# Antibody substitutions at a charged surface of CutA

The site on CutA, a divalent-cation tolerance protein from Actinomycetes, was a largely helical surface crowded with lysine, arginine and glutamate. A binder here had to pair or avoid those charges while finding enough nonpolar surface to rest against.

Target sequence: MDSDSIGDVIEVSTATGTEQEALELAKQAVKARLAAGAQISGPAKSVFWHLGEFGVGEEWRLVLRTHASRFEPLKAMLVERHPWKNPEVLALRVAAGSSEYLVWITSTVGGAAD

Starting antibody Fv: VH: EVQLVESGGGLVQPGGSLRLSCAASEFKVSFVHMSWVRQAPGKGLEWVSVINVAGETYYADSVKGRFTISRDNSKNTLYLQMNSLRAEDTGVYYCARDFGGNLDYWGQGTLVTVSS VL: DIQMTQSPSSLSASVGDRVTITCQASQDISDDLNWYQQKPGKAPKLLIFDADKLHTGVPSRFSASGSGTDFTFTISSLQPEDIATYYCHQDYSEVQTFGQGTRLEIK

Predicted starting complex, target first:
Amino acid sequence: MDSDSIGDVIEVSTATGTEQEALELAKQAVKARLAAGAQISGPAKSVFWHLGEFGVGEEWRLVLRTHASRFEPLKAMLVERHPWKNPEVLALRVAAGSSEYLVWITSTVGGAAD
Amino acid sequence: EVQLVESGGGLVQPGGSLRLSCAASEFKVSFVHMSWVRQAPGKGLEWVSVINVAGETYYADSVKGRFTISRDNSKNTLYLQMNSLRAEDTGVYYCARDFGGNLDYWGQGTLVTVSS
Amino acid sequence: DIQMTQSPSSLSASVGDRVTITCQASQDISDDLNWYQQKPGKAPKLLIFDADKLHTGVPSRFSASGSGTDFTFTISSLQPEDIATYYCHQDYSEVQTFGQGTRLEIK
């Protein structure tokens, strides 16, 4: 366990128009070990502006748990493979967590070996 | 652009050893899984080995115990150490970027010939 | 190891034809099946991943379907540049395997 890497765990979020699209992105990210795990929730109402027009829609939220060292390649994969041109790709820093869980995330994606 | 360049192939006698190298550019080998795939002359593709992001290694039965996959992250280079070489190991060896199992970028290959 | 069997082993078709290649796995591999194109003298190139997903930059005339043990790859309208050998590949197991290949020629 590399103690310097425990505080660098992040959650990365995106959203899709169908549950299946979210599942496909999640599977790709986890299989590539760009994320240690993923959760999908929905459907959720979304309220937004798109091309100057007000909209209300339905989407599914995908949350990926990973190490900060994997953000750039994870972002690249999501942008490349996401069905939308300008998808949400946001990272939130994990302020604290149980030690075994944080270690599991870091080791699964190889963050400590970087 | 992503590039993978293999080297270290050549002619070797049965029972001999070679080490293949694969230099990667535009991505870090530590961020992805990396695979070796070979192709005997006139034959199909045969997957050889993978090293995943966590450093775990897996091998085809035909090479297990004789070949060792490794990487040097500081040199951004993948290796394949081939020992106890046999005539049936002859072929072109490709390194490939292994994105969760799909091999999305391949090098040009390096030829290994095992004959007496 | 999981065996992958392609059919046919070779195929000859005319420009504009619909071409179909099949791949059968020796056990259920879910959708963990990829398709590659290898032109003579060149390295293989990924076309389809996870059974039916088109890789970036691959023309829309290529498609694929299937899950479990039976998978199908299709070229909707064959072009002269599609002369190649096509391979299926499973990544369900940590020990991966390719099909034996299908050589495609233009009449």

All structures and outcomes here were computed, and none came from an assay. H: and L: mark the antibody's heavy and light chains, each numbered sequentially, and unprefixed residues belong to the target. Each round was built on, and compared with, the baseline: the best design up to that point.

## Round 1

H:Glu56Asp and L:Asp32Trp changed residues salt-bridged to Arg33 and Lys31, respectively. H:Asp104Tyr altered a residue grazing Arg81, and L:Phe49Asn replaced a framework ring lying against Gln28.

Predicted binding was much weaker, and no reliable pose emerged. Removing an acid beside Lys31 while introducing bulky rings may have spoiled the fit.

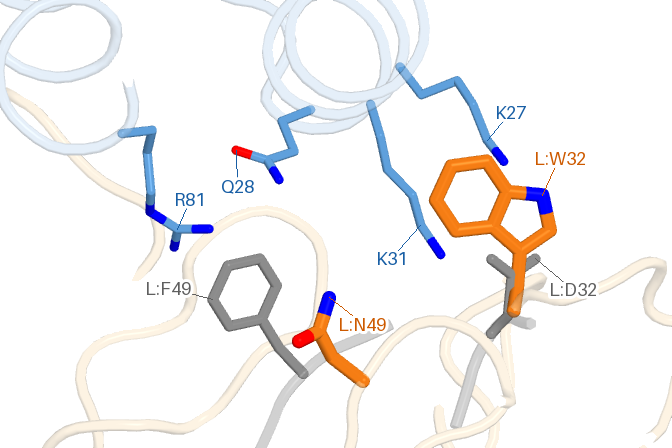
L:Asp32Trp and L:Phe49Asn near Lys27, Gln28, Lys31 and Arg81, with old side chains gray, new ones orange and target residues blue. Each close-up shows one of several predicted models, with close polar atoms joined by dashes; some don't hold up in repeat predictions, and the text doesn't count them.

## Round 2

H:Phe31Glu replaced the CDR-H1 ring resting on Arg70 and Pro73. It came with H:Gly100Trp, at a CDR-H3 position brushing Lys31 and Ala32, and L:Phe49Asp, beside Gln28.

The set was expected to hurt badly, and the complex could not be modelled with confidence. Charges replaced aromatic contacts, and tryptophan may not have fitted the space of a glycine.

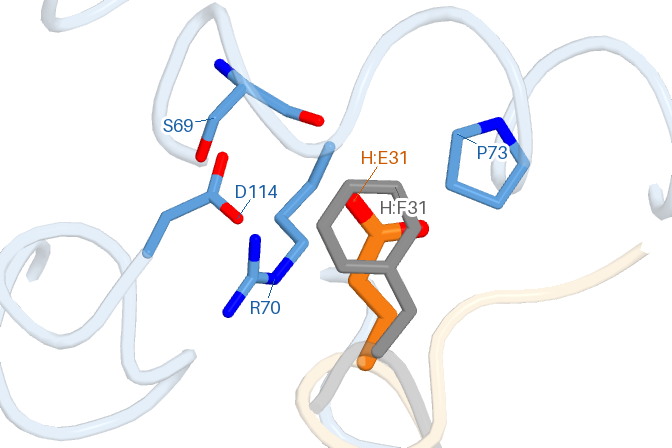
H:Phe31Glu laid onto the earlier pose, near Ser69, Arg70, Pro73 and Asp114.

## Round 3

H:Ser30Gly changed a residue with a backbone hydrogen bond to Arg70, and H:Phe31Gln removed the ring against Arg70 and Pro73. L:Asp31Glu and L:Asp32Glu lengthened the CDR-L1 acids paired with Lys27 and Lys31.

The combination was predicted to be neutral and was not kept. Both glutamates held their salt bridges, while H:Gly30 and H:Gln31 only skimmed Arg70. The original Arg70 contacts seemed dispensable, unless the longer acids compensated.

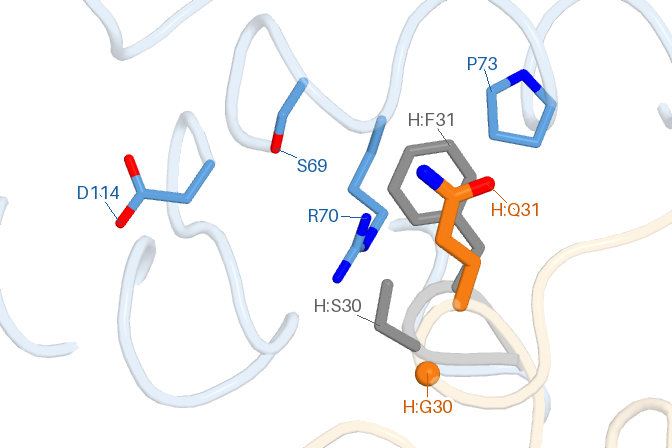
H:Phe31Gln and H:Ser30Gly near Ser69, Arg70, Pro73 and Asp114.

## Round 4

H:Phe31Met put a flexible chain in place of the ring at Arg70 and Pro73. L:Phe49Tyr added a hydroxyl to the ring beside Gln28, and L:Glu94Asp shortened a CDR-L3 acid with no lasting target contact.

Predicted binding was stronger, and this became the baseline. L:Tyr49 now lay against Arg81, H:Met31 lightly touched Ser69, Arg70 and Pro73, and L:Asp94 remained unengaged. H:Ser30 lost its hydrogen bond. These contacts did not clearly explain the gain.

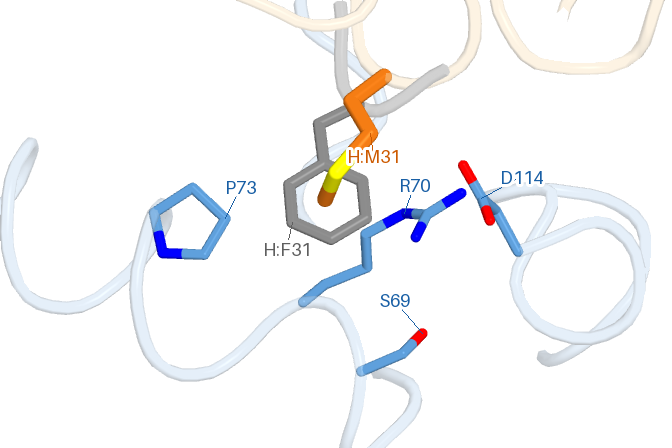
H:Phe31Met near Ser69, Arg70, Pro73 and Asp114.

## Round 5

L:Asp91Gln neutralized a CDR-L3 salt-bridge partner of Lys31. H:Gly100Glu added an acid close to Lys31 and Ala32, and H:Lys28His changed a residue with no steady contact.

This was predicted to be strongly deleterious, with no dependable pose. The lost ion pair and crowding at the former glycine were both plausible causes.

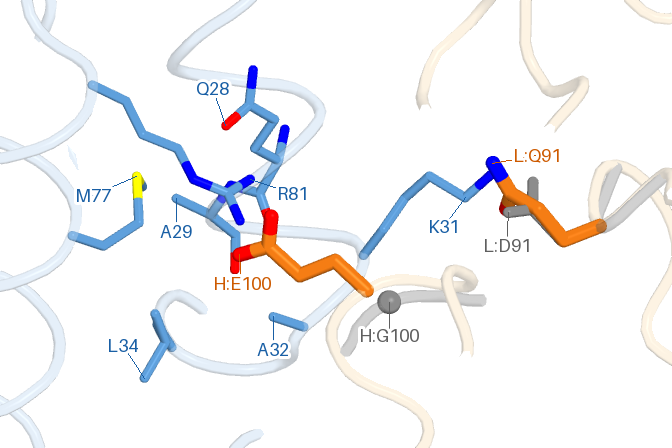
H:Gly100Glu and L:Asp91Gln laid onto the earlier pose, near Gln28, Lys31, Ala32 and Leu34.

## Round 6

H:Phe99Leu shrank the CDR-H3 residue nestled against Ala32, Leu34, Met77 and Arg81, while L:Tyr49Trp enlarged another neighbor of Arg81. L:Asp31Phe and L:Lys53Ser removed the charges paired with Lys27 and Glu24.

Predicted binding fell sharply, and the antibody's placement was uncertain. Leucine may have underfilled the nonpolar patch, though the lost salt bridges could also have mattered.

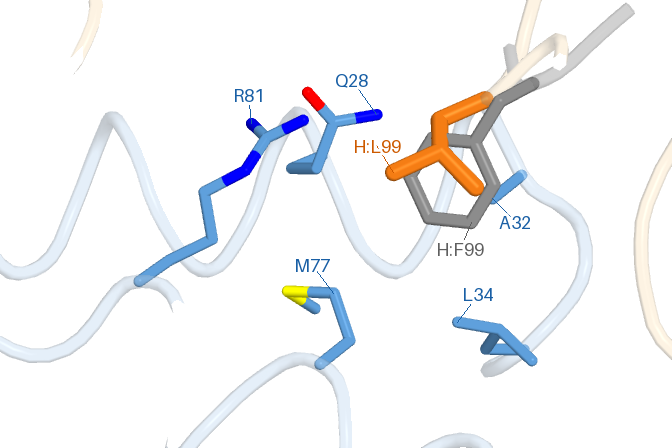
H:Phe99Leu near Gln28, Ala32, Leu34, Met77 and Arg81.

## Round 7

H:Met31Gly removed a side chain in light contact with Ser69, Arg70 and Pro73. L:Asp31Asn neutralized the partner of Lys27, and L:Asp91Glu lengthened a partner of Lys31.

The changes were expected to hurt, and no trustworthy pose was found. Disturbing the pairing at both lysines was a possible reason.

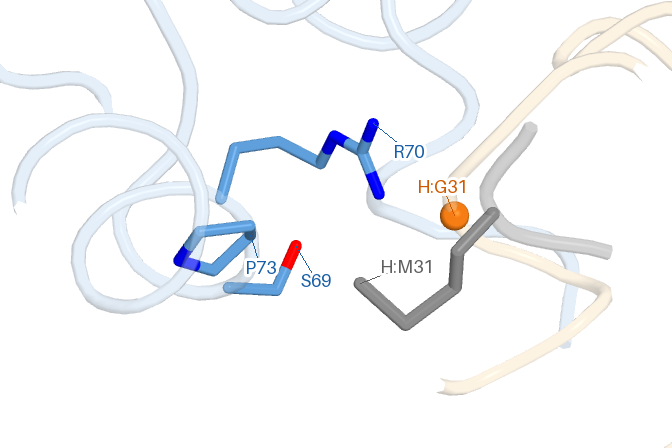
H:Met31Gly near Ser69, Arg70 and Pro73.

## Round 8

H:His33Asn replaced a CDR-H1 residue that hydrogen-bonded to the Lys31 backbone and leaned on Ala32 and Arg33. H:Asn52Leu changed a CDR-H2 residue grazing Arg33, and H:Asn102Leu a CDR-H3 residue without steady contact. L:Asp32Asn neutralized an acid then bridging Lys27 and Lys31.

Predicted binding was much stronger, and all four substitutions entered the baseline.

The pose shifted. H:Asn33 hydrogen-bonded to the Ala32 backbone and L:Asn32 to Lys31, while H:Leu52 settled against Arg33 and H:Leu102 against Gln28. H:Val53 moved from Arg33 to Leu34 and Pro73, H:Met31 reached Glu72, and H:Phe99 left Ala32 and Leu34. The leucines probably covered the hydrocarbon stems of polar target side chains, but no single substitution could be credited.

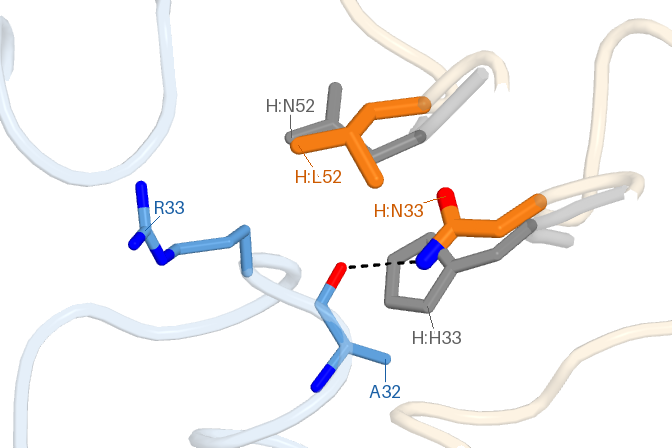
H:His33Asn and H:Asn52Leu near Ala32 and Arg33, with the old binder laid onto the new pose.

## Round 9

L:Asp50Arg reversed the CDR-L2 charge paired with Lys27. H:Arg97Glu reversed a CDR-H3 charge that bridged to Glu80 but also sat near Arg81. H:Tyr58Pro replaced a residue brushing Arg33.

The variant was predicted to be severely deleterious and had no convincing pose. Both reversals could have turned attraction into repulsion, and proline may have distorted CDR-H2.

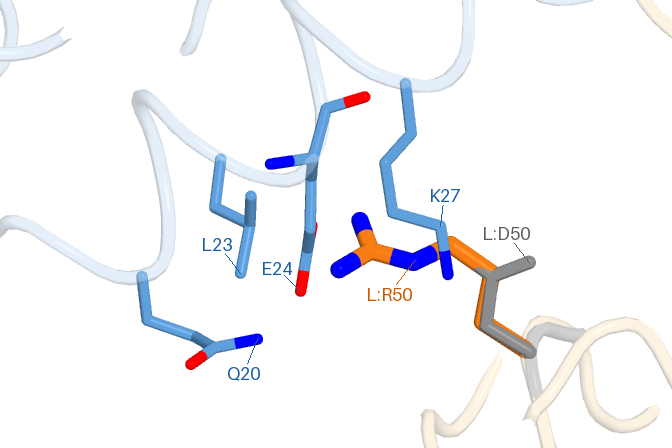
L:Asp50Arg laid onto the earlier pose, near Gln20, Leu23, Glu24 and Lys27.

## Round 10

H:Asn33Asp charged the residue bonded to the Ala32 backbone. H:Arg97Gly removed the side chain near Glu80 and Arg81, and H:Gly100Asn added one beside Lys31 and Ala32.

Predicted binding was far weaker, leaving the pose unresolved. Aspartate lacks the amide hydrogens that asparagine can donate to a backbone carbonyl, and moving a glycine within CDR-H3 may have reshaped the loop.

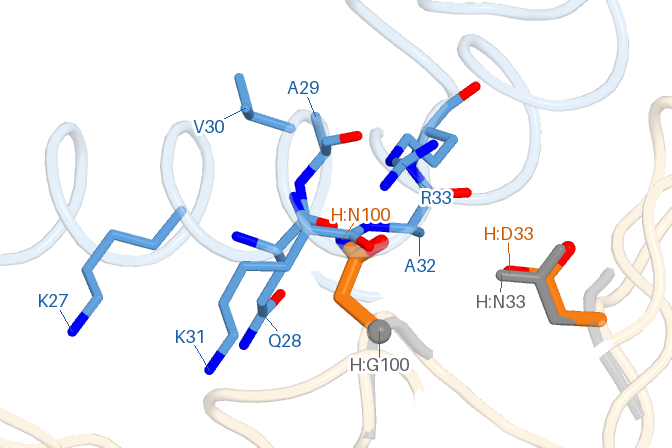
H:Gly100Asn and H:Asn33Asp laid onto the earlier pose, near Gln28, Lys31, Ala32 and Arg33.

## Round 11

H:Asn33His and H:Leu102Asn restored the starting residues at the Ala32 and Gln28 contacts. H:Phe99Tyr added a hydroxyl to the ring against Arg81, and L:Tyr49Phe removed one from a residue now touching and hydrogen-bonding to Glu24.

Together they were expected to hurt greatly, and no pose was well supported. The shifted arrangement may have depended on H:Asn33 or H:Leu102, although the ring changes clouded that reading.

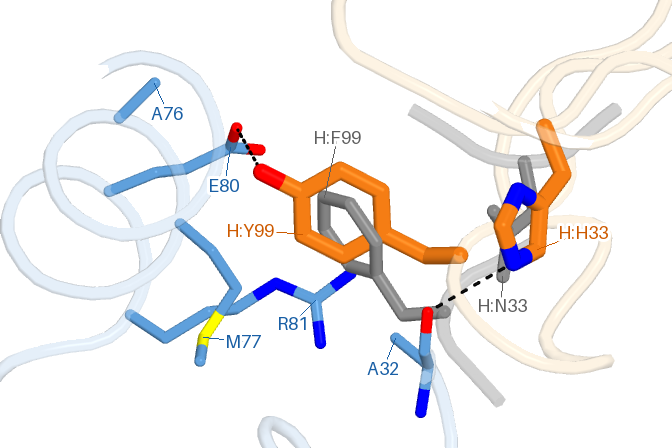
H:Phe99Tyr and H:Asn33His near Ala32, Met77, Glu80 and Arg81.

## Round 12

H:Met31Tyr put a ring at the Glu72 and Pro73 contact. It was joined by H:Phe99Tyr beside Arg81, L:Tyr49Phe beside Glu24, and L:Asp91Glu, which lengthened an acid lying along Lys31 and paired with it.

Predicted binding was weaker. Yet H:Tyr31 added Ala76 to its contacts, and H:Tyr99 reached Met77 and hydrogen-bonded to Glu80. L:Glu91 kept only the salt bridge to Lys31, which also paired with L:Asp50, and L:Phe49 touched Glu24 without a hydrogen bond. The contacts offered no clear explanation, and showed that new interactions need not improve a prediction.

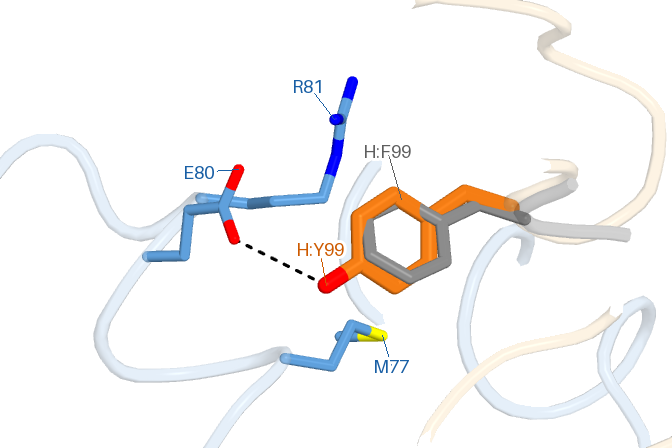
H:Phe99Tyr near Met77, Glu80 and Arg81.

## Round 13

H:Leu52Asp charged the residue resting on Arg33, while H:Glu56Leu removed an acid that grazed it. L:Tyr49Arg replaced the ring at Glu24, and L:Asp91Val removed the acid at Lys31.

A large loss of binding was predicted, without a credible pose. Placing opposite charges near Arg33 and Glu24 apparently did not make up for the lost packing and salt bridge.

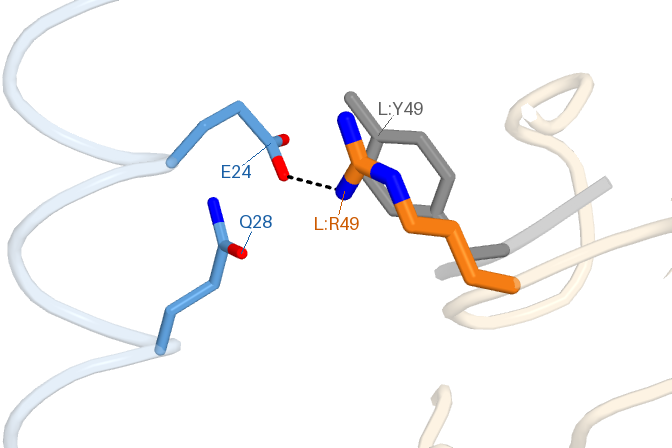
L:Tyr49Arg near Glu24 and Gln28.

## Round 14

H:Val53Ile enlarged the residue against Leu34 and Pro73, and H:Ala54Leu the one against Gly110. H:Tyr58Leu changed a slight Arg33 contact, and H:Phe99Tyr the ring at Arg81.

The set was predicted to be highly deleterious, and no binding mode could be trusted. CDR-H2 may have lacked room for the extra bulk, though the tyrosine was also a suspect.

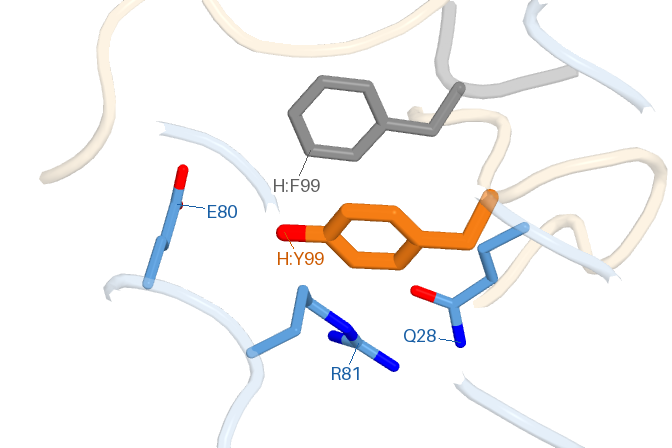
H:Phe99Tyr near Gln28, Glu80 and Arg81.

## Round 15

H:Arg97Ala removed the charge paired with Glu80 and close to Arg81. L:Tyr49Phe dropped the hydroxyl at Glu24, L:Lys53Ser shortened a CDR-L2 residue lying against Gln20 and Glu24, and L:Ser93Thr changed a position with no persistent contact.

The substitutions were expected to help, and became the baseline. L:Ser53 now hydrogen-bonded to Glu24 while L:Phe49 stayed against it. H:Ala97 and L:Thr93 made no steady contact, but H:Tyr105 gained packing and a hydrogen bond with Glu80, and H:Asp104 no longer sat near that acid.

Relief of like-charge crowding may have outweighed the lost salt bridge. If so, it depended on context, since the variants with glutamate or glycine at H:97 had fared poorly.

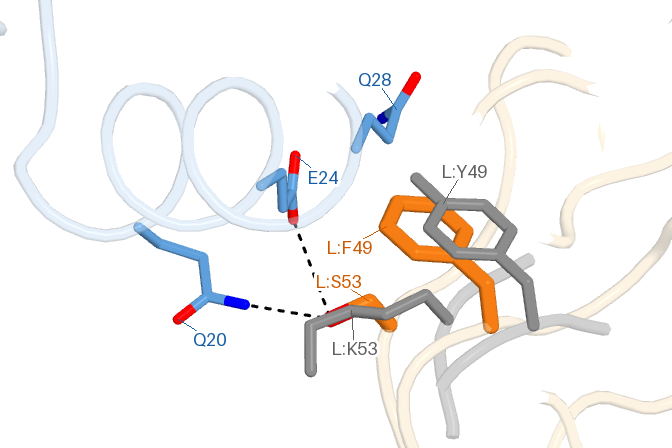
L:Lys53Ser and L:Tyr49Phe near Gln20, Glu24 and Gln28.

## Round 16

H:Met31Asp put an acid at the Glu72 and Pro73 contact, and H:Ala54Gly removed the methyl against Gly110. H:Phe99Tyr altered the ring now spanning Met77, Glu80 and Arg81, and L:Ser53Lys replaced the hydrogen-bond partner of Glu24.

Predicted binding dropped steeply, with no secure pose. Repulsion from Glu72 and reduced nonpolar contact were possible contributors.

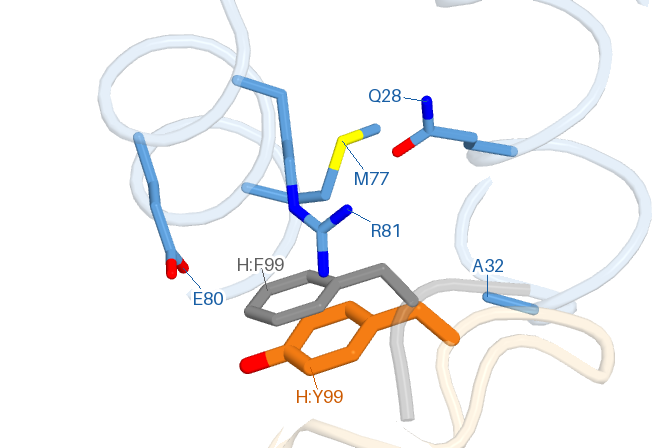
H:Phe99Tyr near Gln28, Ala32, Met77, Glu80 and Arg81.

## Round 17

H:Ala54Gly at Gly110 and H:Phe99Tyr at Met77, Glu80 and Arg81 were combined with L:Asp91Glu at Lys31.

These chemically modest changes were expected to hurt substantially, and the modelled complex was unreliable. Each had appeared only in unfavorable sets, suggesting a tight fit at one or more of these positions.

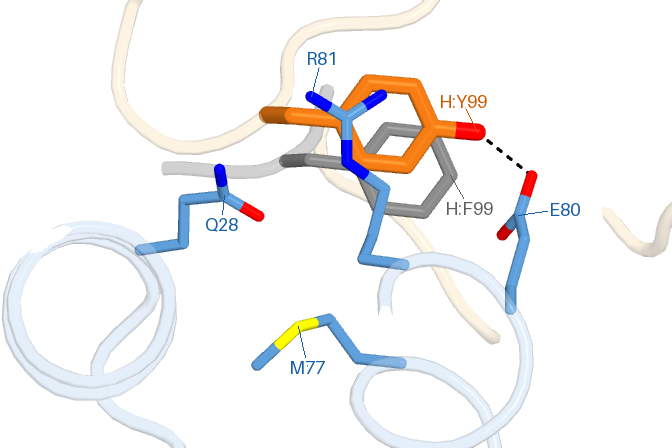
H:Phe99Tyr near Gln28, Met77, Glu80 and Arg81.

## Round 18

H:Leu102Glu charged the residue against Gln28, and H:Phe99Tyr modified the ring over Met77, Glu80 and Arg81. L:Ser53Lys replaced the serine bonded to Glu24, and L:Gln96Arg changed a residue without steady contact.

Predicted binding was much weaker. H:Glu102 hydrogen-bonded to Gln28, but H:Tyr99 retained only Arg81, L:Lys53 lay against Gln20 instead of bonding to Glu24, and H:Tyr105 lost its packing with Glu80. The new polar contact probably could not repay those losses.

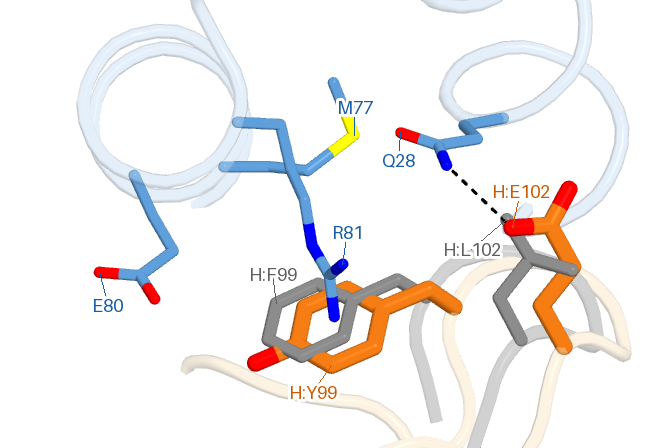
H:Phe99Tyr and H:Leu102Glu near Gln28, Met77, Glu80 and Arg81.

## The best design

The round 15 design was the best overall, with a confidently modelled interface and much stronger predicted binding than the start. It carried H:Phe31Met, H:His33Asn, H:Asn52Leu, H:Arg97Ala, H:Asn102Leu, L:Asp32Asn, L:Lys53Ser, L:Ser93Thr and L:Glu94Asp. L:49 had returned to phenylalanine.

Final sequence: VH: EVQLVESGGGLVQPGGSLRLSCAASEFKVSMVNMSWVRQAPGKGLEWVSVILVAGETYYADSVKGRFTISRDNSKNTLYLQMNSLRAEDTGVYYCAADFGGLLDYWGQGTLVTVSS VL: DIQMTQSPSSLSASVGDRVTITCQASQDISDNLNWYQQKPGKAPKLLIFDADSLHTGVPSRFSASGSGTDFTFTISSLQPEDIATYYCHQDYTDVQTFGQGTRLEIK

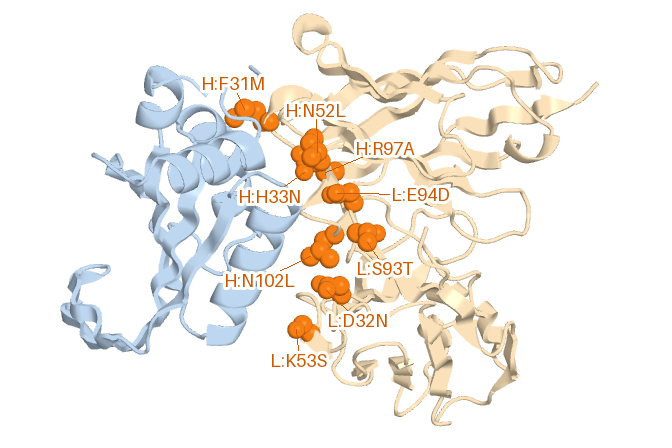
The final complex, with the target pale blue, the binder pale orange and side chains that differ from the start as orange spheres.

## What the target wanted

The predictions favored acids opposite the target's basic residues: L:Asp31 and L:Asp50 at Lys27, L:Asp91 at Lys31, L:Asp94 at Arg33 and H:Asp104 at Arg81. Neutral hydrogen-bonding groups served elsewhere, with H:Asn33 at the Ala32 backbone, L:Asn32 at Lys31, L:Ser53 at Glu24 and H:Tyr105 at Glu80.

They also favored nonpolar side chains, even against polar residues. H:Phe99 covered Met77, Glu80 and Arg81, H:Leu52 met Arg33, H:Leu102 met Gln28, and L:Phe49 met Glu24. H:Met31 lay against Glu72 and Pro73, while the small H:Val53 fitted Leu34 and Pro73, and H:Ala54 fitted Gly110. Alanine at H:97 accompanied a less crowded arrangement of charges around Glu80 and Arg81.

Every variant that replaced H:Phe99, H:Gly100, H:Ala54 or L:Asp91 was predicted to bind more weakly, as was every one that put a charge at H:31, H:52, H:102 or L:49. Because substitutions always came in groups, these were patterns to avoid rather than isolated effects. Overall, the predictions favored keeping the lysines paired, covering the stems of long target side chains with nonpolar groups, and leaving close approaches to small residues.